The target is a Crp/Fnr family transcriptional regulator from Listeria.

Target sequence: MYSKDTLEIFSSNKNIIKMLKKEIKFNSYTHQERIKKGDRVELRSSYNEYVYLVTSGYMKYNHDLNYTDQYQFLISPGDIATLRLYDEMSTNRPACIALTDVVWWKIDFNFFKNVMLAEDPKNIILTYHMEVSRDKLYTNYLQNLLNSKQRVLLCILMFLDKGFHKSDNIIELPNFISYPLLAEFSSTSKTYTSDILSDLRKSEILVSTSKPWIITDVKKFMNIIEDEGVPKLY

Starting nanobody, numbered sequentially along the chain: EVQLVESGGGLVQPGGSLRLSCTASGMDLDYYTTGWYRQAPGNQRELAATITVDDEIYYADSVKGRFTISRDKNTVYLQMNSLKPEDTAVYYCHLVYKGRGLRRNSYWGQGTQVTVSS

A model of the two together, with the target as the first chain:
């Protein structure tokens, strides 16, 4: 059994890029792209698609079919925004909206596949990233089982997991977080979302007067998570 | 087991300089947040400098402009200039792996003494 840390490092975007850079053709098949905050990016435009490794920034992923926020996923640094197991035309047209400026590697699918067959013949990297994707789907499923308070707290916990650790007990939340975005991701009214944020500020857990928002007592926040019966991530 | 070996501490006069090194055997620091903490007698351990996995650098206000943190693949350095008696402390090398789900694995060195005295 691999340790979680070892598996994450081996399957990381940094390590994937190191593997790809061993090839002379790296620059022919792999390009960095920059996406401005607010831009909408369609992830499919033709056959023989691309793999996208997110280096920095955040996007929301949406199937724009039925005006439902429950299908929105966060795409974070270290994620593979799209990953296909086989070479087949997809009729899906997923879209991403950049919540920040984003940088990603756009990699030719066949180049990626051929390098992975040589560098990772047991498909550890692919399997890891499929598990990450399944965890995102499971978290969305949990929203259907939770009450409004639990959903808001779970969404804050998801953003906390992506935060910058100032100390063992103080974490800055990502800069893109806003009160309307939190309400959207939790499928909860703006008023009730605001009430929960106010309670956290009164408890001296949250500072949100300016960006970035800061969880100033992570231990106290995690006690609230436990007391409210909010499932832990992963 | 991960081992962190600090070196470069010692006795120096006010205004002097020291360079601390911390070598992490068998580790690639590209995947870790690394830094230096210090602890003066009777005080709590406090952050002096850190460099994140994304190469973002942060300094405590008390050392800003005088200390410089850097790293290569397996070693993190702290260049300390214009040293003051207040900088006297045991300096600890610190590595953190931040994983998914708020998982955090922290590694500490044994410490190296820095003494700033006439």
């Amino acid at each position: 059994m691999y340790s979680k840390d070892t598996l994450e490092i081996f399957s990381s975007n940094k390590n994937i890029i190191k593997m790809l850079k061993k090839e002379i053709k790296f620059n022919s098949y792999t390009h960095q792209e920059r996406i401005k905050k607010g831009d909408r990016v369609e992830l499919r435009s033709s056959y023989n698609e691309y793999v996208y490794l997110v280096t920095s920034g955040y996007m929301k992923y949406n199937h724009d079919l039925n005006y439902t926020d429950q299908y929105q996923f966060l795409i974070s640094p270290g994620d593979i925004a799209t990953l296909r197991l086989y070479d087949e035309m997809s009729t899906n047209r997923p879209a991403c909206i950049a919540l920040t400026d984003v940088v990603w590697w756009k990699i030719d699918f066949n180049f990626f596949k051929n390098v992975m067959l040589a560098e990772d013949p047991k498909n550890i990297i692919l399997t890891y990233h499929m598990e990450v994707s399944r965890d995102k789907l499971y978290t969305n499923y949990l929203q259907n089982l939770l009450n409004s308070k639990q959903r808001v707290l779970l969404c804050i916990l998801m953003f906390l997991d992506k935060g910058f650790h100032k100390s063992d007990n103080i974490i800055e939340l990502p800069n893109f977080i806003s009160y309307p975005l939190l309400a959207e991701f939790s499928s909860t009214s703006k008023t009730y979302t605001s009430d929960i944020l106010s309670d956290l500020r009164k408890s001296e857990i949250l500072v949100s007067t300016s960006k970035p928002w800061i969880i100033t007592d992570v231990k106290k926040f995690m006690n609230i998570i436990e007391d409210e019966g909010v499932p832990k991530l992963y | 087991e991960v081992q962190l070996v600090e070196s470069g501490g010692g006795l120096v006069q006010p205004g002097g300089s020291l360079r601390l090194s911390c070598t992490a055997s068998g580790m690639d620091l590209d995947y870790y947040t690394t830094g230096w903490y210090r602890q003066a007698p009777g005080n709590q351990r406090e952050l002096a400098a850190t460099i994140t996995v994304d190469d973002e650098i942060y300094y405590a206000d008390s050392v800003k402009g005088r200390f410089t943190i850097s790293r290569d693949k397996n070693t993190v350095y702290l260049q300390m200039n214009s040293l003051k008696p207040e900088d006297t402390a045991v300096y600890y090398c610190h590595l953190v792996y931040k994983g998914r789900g708020l998982r955090r694995n922290s590694y500490w060195g044994q410490g190296t003494q820095v003494t700033v005295s006439s």

All structures and binding outcomes here are computational predictions, and none has been measured.

## Variant 1

Changing Y to T at position 31, Y to F at 97 and R to K at 100 ranks far lower than the starting design, our first reference. In that design, CDR1's Y31 lies against target I9 and K14 and hydrogen-bonds to K18. In CDR3, Y97 covers target D5, E8 and I9, and R100 pairs with target D135. The variant has no reliable pose, so the cause cannot be traced.

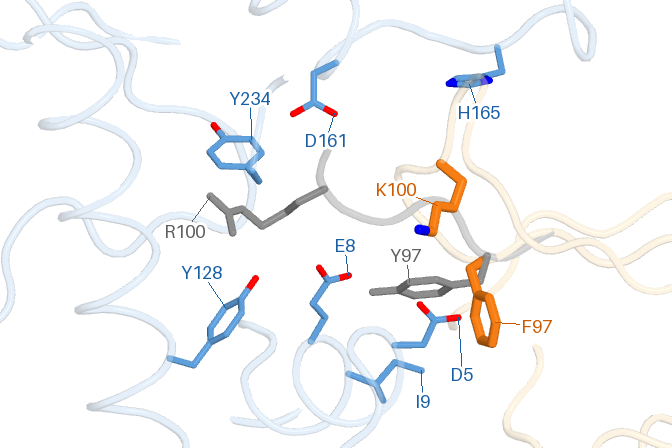
R100K and Y97F overlaid on the earlier pose, with old side chains gray, new ones orange and target residues, including E8, I9 and Y234, blue. Dashes in these pictures mark polar contacts in a single prediction; a bond that most other predictions lack is treated as absent in the text.

## Variant 2

With V to Q at position 53, Y to F at 97 and S to Q at 106, predicted binding improves. F97 gives up the hydrogen bond to target E8 but keeps its ring contacts, so the hydroxyl seems dispensable. Q53 in CDR2 retains a backbone hydrogen bond to target K14, which also gains a salt bridge from binder D55. Q106, longer than serine, reaches target D168 with a new hydrogen bond. All three carry forward.

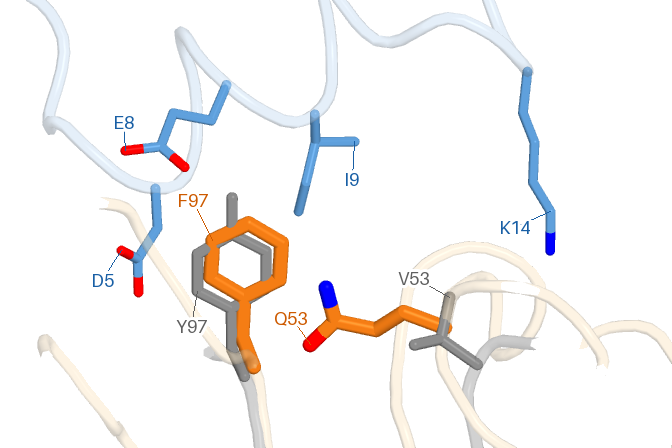
Y97F and V53Q with target D5, E8, I9 and K14.

## Variant 3

D to E at position 30, D to H at 54 and V to A at 96 together rank higher than the reference. The longer E30 keeps its backbone bond to target K14, rests against that residue and forms a salt bridge with target K18. Where D54 had no stable partner, H54 meets target P77 and hydrogen-bonds to its backbone. A96, like the valine, makes no lasting contact. The additions plausibly outweigh binder K98's lost contacts with target D161 and H165, and this becomes the reference.

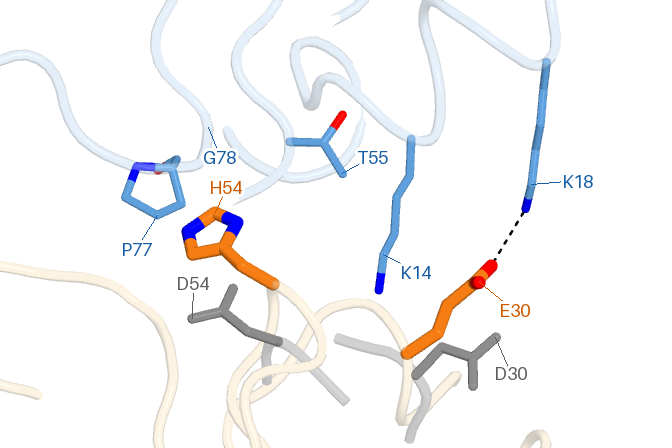
D30E and D54H with target K14, K18 and P77.

## Variant 4

Mutating H to Y at position 54, E to K at 56 and K to N at 98 makes binding less likely, by the model. Y54 still touches target P77 but lacks histidine's hydrogen bond. Positions 56 and 98 go from marginal contact to no stable contact, and binder D55 loses its salt bridge to target K14. Weaker polar contacts around CDR2 may be responsible. The reference stays.

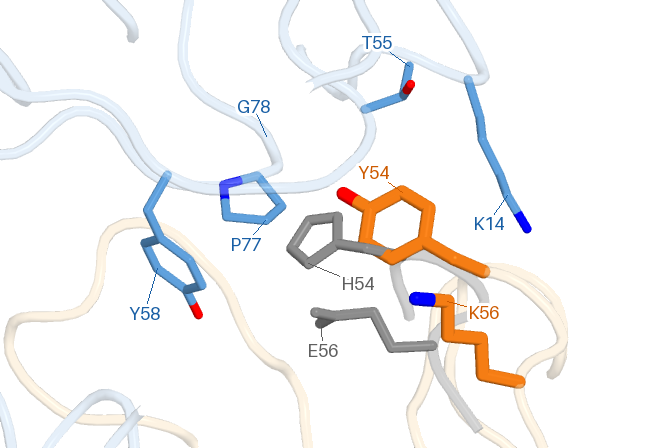
H54Y and E56K with target K14, T55 and P77.

## Variant 5

A combination of E to K at position 56, Y to N at 58 and L to I at 102 is predicted to bind far worse. Binder Y58 touches target F164 and E172, hydrogen-bonding to the latter, while the smaller N58 keeps only F164. L102 sits against the hydrophobic target residues L157, L160 and M222, but I102, branched nearer the backbone, moves to target Y234. Leaving that patch is probably costly. K56 again finds no partner.

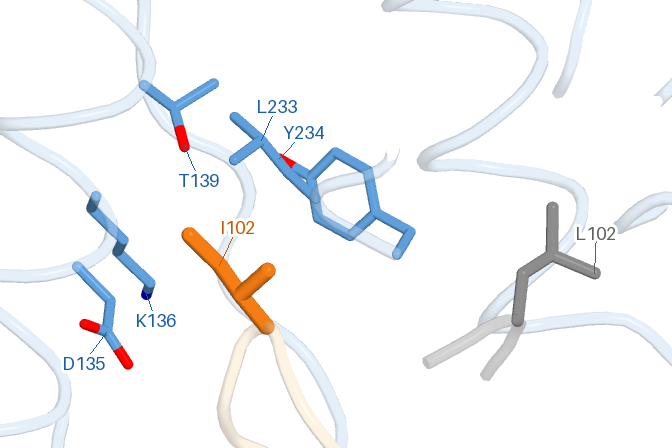
L102I, with the old binder overlaid on the new pose, near target D135, L233 and Y234.

## Variant 6

Y to R at position 31, F to Y at 97 and G to K at 101 put the design far below the reference. The model cannot place it reliably, so there are no new contacts to read. R31 may be repelled by target K14 and K18, and a lysine may not fit where G101 skims target D161 and H165.

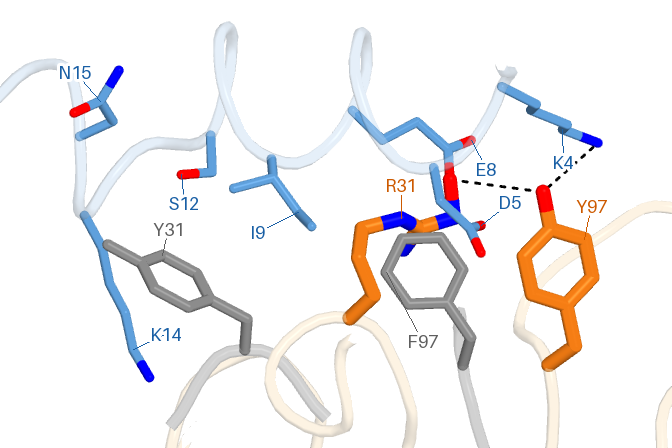
Y31R and F97Y with target E8, I9 and K14.

## Variant 7

Substituting H to Q at position 54, F to V at 97 and R to V at 100 leaves the nanobody much less likely to bind, by the model. The pose moves. V100 cannot make arginine's salt bridge to target D135 and lies by target Y128 and E131 instead. V97 no longer reaches target I9, and Q54 touches target T55 and P77 without the hydrogen bond. Shrinking the CDR3 side chains may remove the anchors that set the pose.

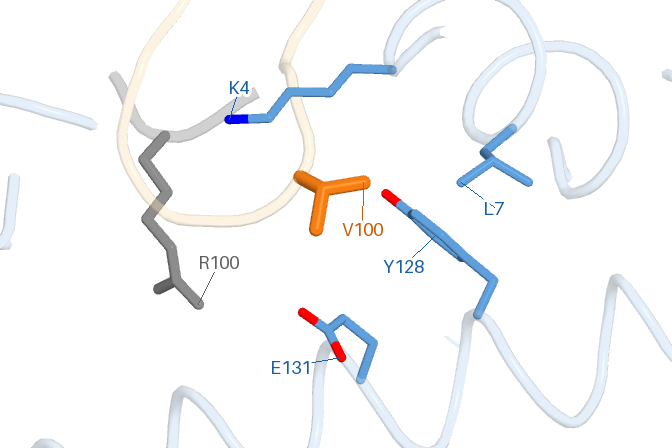
R100V, with the old binder overlaid on the new pose, near target K4, Y128 and E131.

## Variant 8

For Y to G at position 31, H to T at 54 and G to E at 101, predicted binding is far worse. No dependable pose emerges, so any explanation is tentative. Glycine removes the ring that meets target I9, threonine may be too short to replace histidine at target P77, and E101 would put a negative charge near target D161.

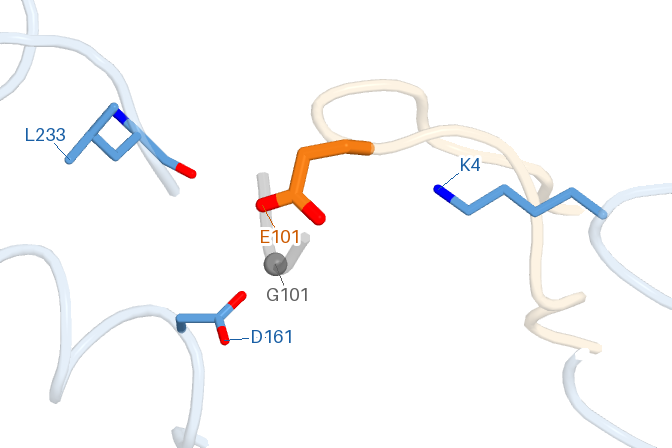
G101E overlaid on the earlier pose, near target K4, D161 and L233.

## Variant 9

The design with T to S at position 34, K to N at 98 and N to T at 105 ranks higher. Binder N105 only grazes target D5, whereas T105 hydrogen-bonds to it. S34 stays out of contact, and N98 trades lysine's faint touch on target E8 for one on H165. Binder R100 also gains a backbone bond to target E8, so a firmer hold on the D5/E8 helix may explain the gain. N98 also appears in variant 4, so its own effect is unclear. These mutations join the reference.

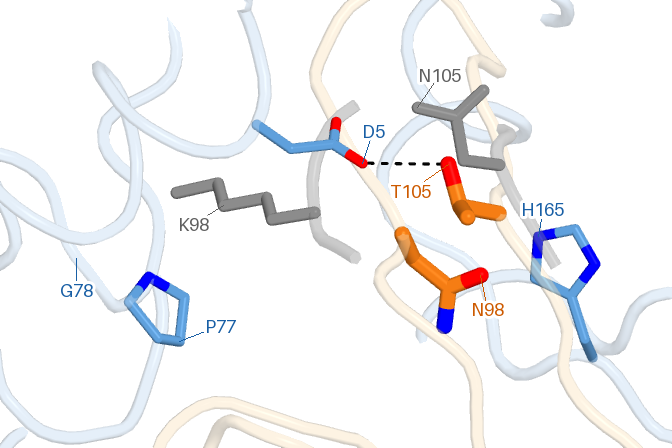
K98N and N105T with target D5 and H165.

## Variant 10

Changing T to D at position 50, G to I at 101 and L to I at 102 drops the ranking sharply. In the reference, the backbones of G101 and L102 hydrogen-bond to target D161. The variant sits differently and loses these bonds, with I101 taking over target L160 and I102 left without a stable contact. This suggests that the loop's shape matters as well as its hydrophobicity. In CDR2, the charged D50 loses threonine's contact with target F164.

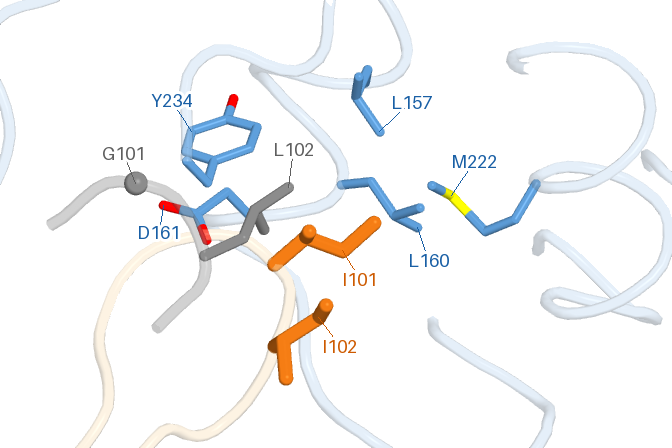
G101I and L102I, with the old binder overlaid on the new pose, near target L160, D161 and M222.

## Variant 11

With Y to V at position 31, Y to W at 32 and G to A at 99, the nanobody is predicted to bind worse. Both tyrosines rest on target I9, and neither replacement does. V31 still touches target K14 but cannot hydrogen-bond to K18, while the bulkier W32 finds no steady partner. A99, like glycine, only brushes the target. Uncovering I9 is a plausible cost.

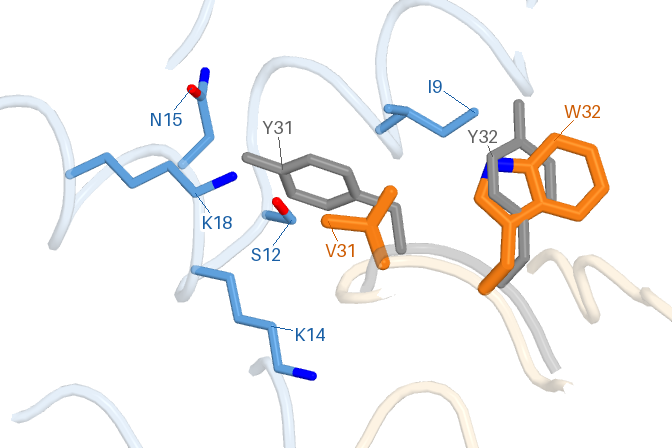
Y31V and Y32W with target I9, K14 and K18.

## Variant 12

F to R at position 97, L to G at 102 and R to Y at 104 rank far lower than the reference. R97 forms salt bridges with target D5 and E8 but gives up the ring's contact with I9. G102 loses target L160 and the backbone bond to D161. Y104 still lies against target H165, without arginine's hydrogen bond there or its salt bridge to D168. The new charge pairs apparently cannot make up for these losses.

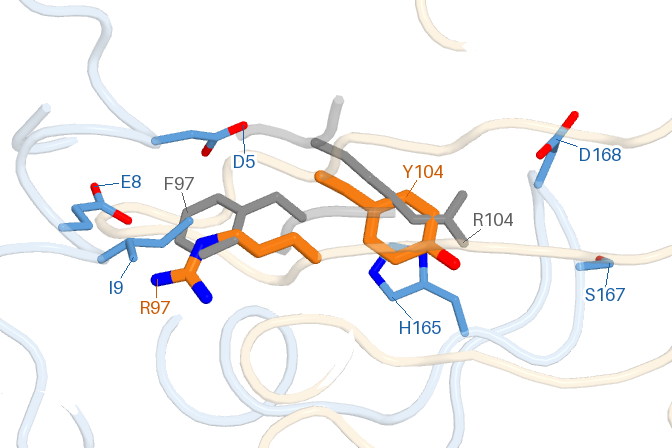
F97R and R104Y with target D5, E8, H165 and D168.

## Variant 13

The model rates binding as less likely after F to H at position 97, L to M at 102 and R to K at 103. H97 hydrogen-bonds to target E8 but loses I9, and M102 leaves target L160 and D161 for Y234. K103 keeps the positive charge yet loses the salt bridges to target D5 and E8, perhaps because it lacks arginine's reach and broad head group.

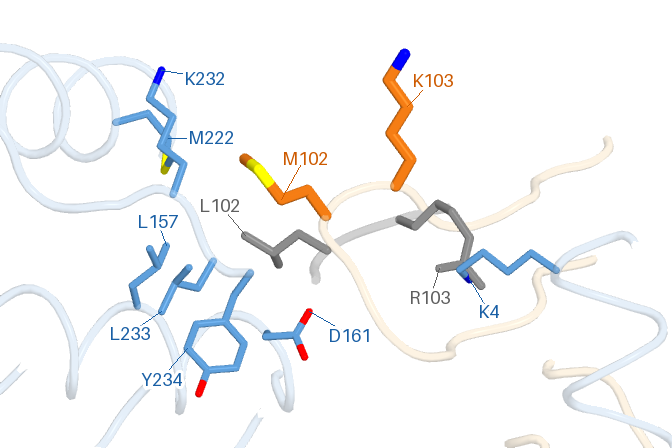
L102M and R103K with target K4, D161 and Y234.

## Variant 14

Q to E at position 53, N to D at 98 and G to R at 99 give much worse predicted binding. E53 keeps the backbone bond to target K14, D98 has no stable partner, and R99 only skims target S12, G78, Y128 and H129. The nanobody shifts, and its D28 and T52 lose target K18 and F164, respectively. Arginine may be too large for position 99, though the contacts single out no cause.

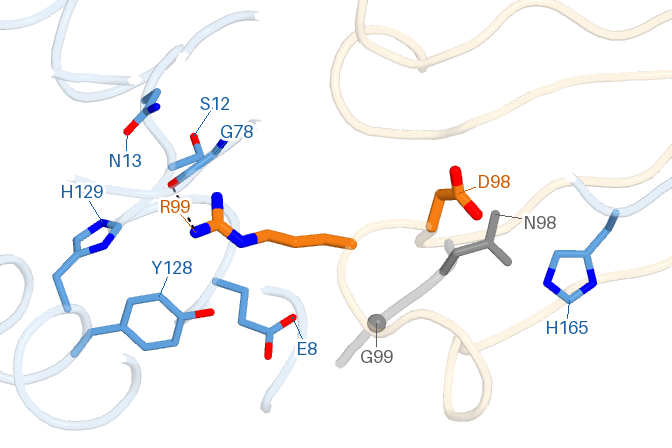
G99R and N98D with target E8, S12, Y128 and H129.

## The best design

Variant 9 is the best overall. It carries the mutations of variants 2, 3 and 9, has a confidently predicted interface and ranks far higher than the start.

Final sequence: EVQLVESGGGLVQPGGSLRLSCTASGMDLEYYTSGWYRQAPGNQRELAATITQHDEIYYADSVKGRFTISRDKNTVYLQMNSLKPEDTAVYYCHLAFNGRGLRRTQYWGQGTQVTVSS

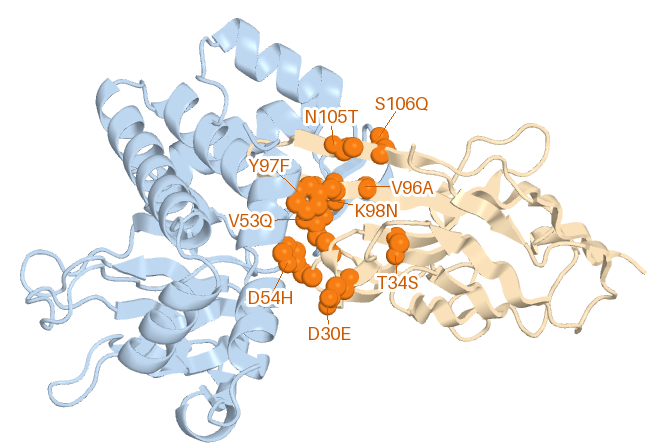
The final complex, with the target pale blue, the binder pale orange and side chains that differ from the start as orange spheres.

## What this target wants

Every variant changes several positions, so these preferences are inferences. In CDR3, the predictions favor phenylalanine at 97 over target I9, and leucine at 102 against target L160 with its backbone bonded to D161. They favor arginines facing the target's acids: 100 with D135, 103 with D5 and E8, and 104 with D168. T105 and Q106 add hydrogen bonds to target D5 and D168.

Around target K14 and K18, they favor acidic side chains at binder positions 28, 30 and 55, with tyrosines at 31 and 32 covering target I9. Histidine at 54 suits target P77, and uncharged binder residues L47, T50, T52 and Y58 surround target F164.

The predictions argue against enlarging the glycines at 99 and 101, replacing Y31 or L102, introducing lysine at 56, and swapping out the CDR3 arginines, even for lysine.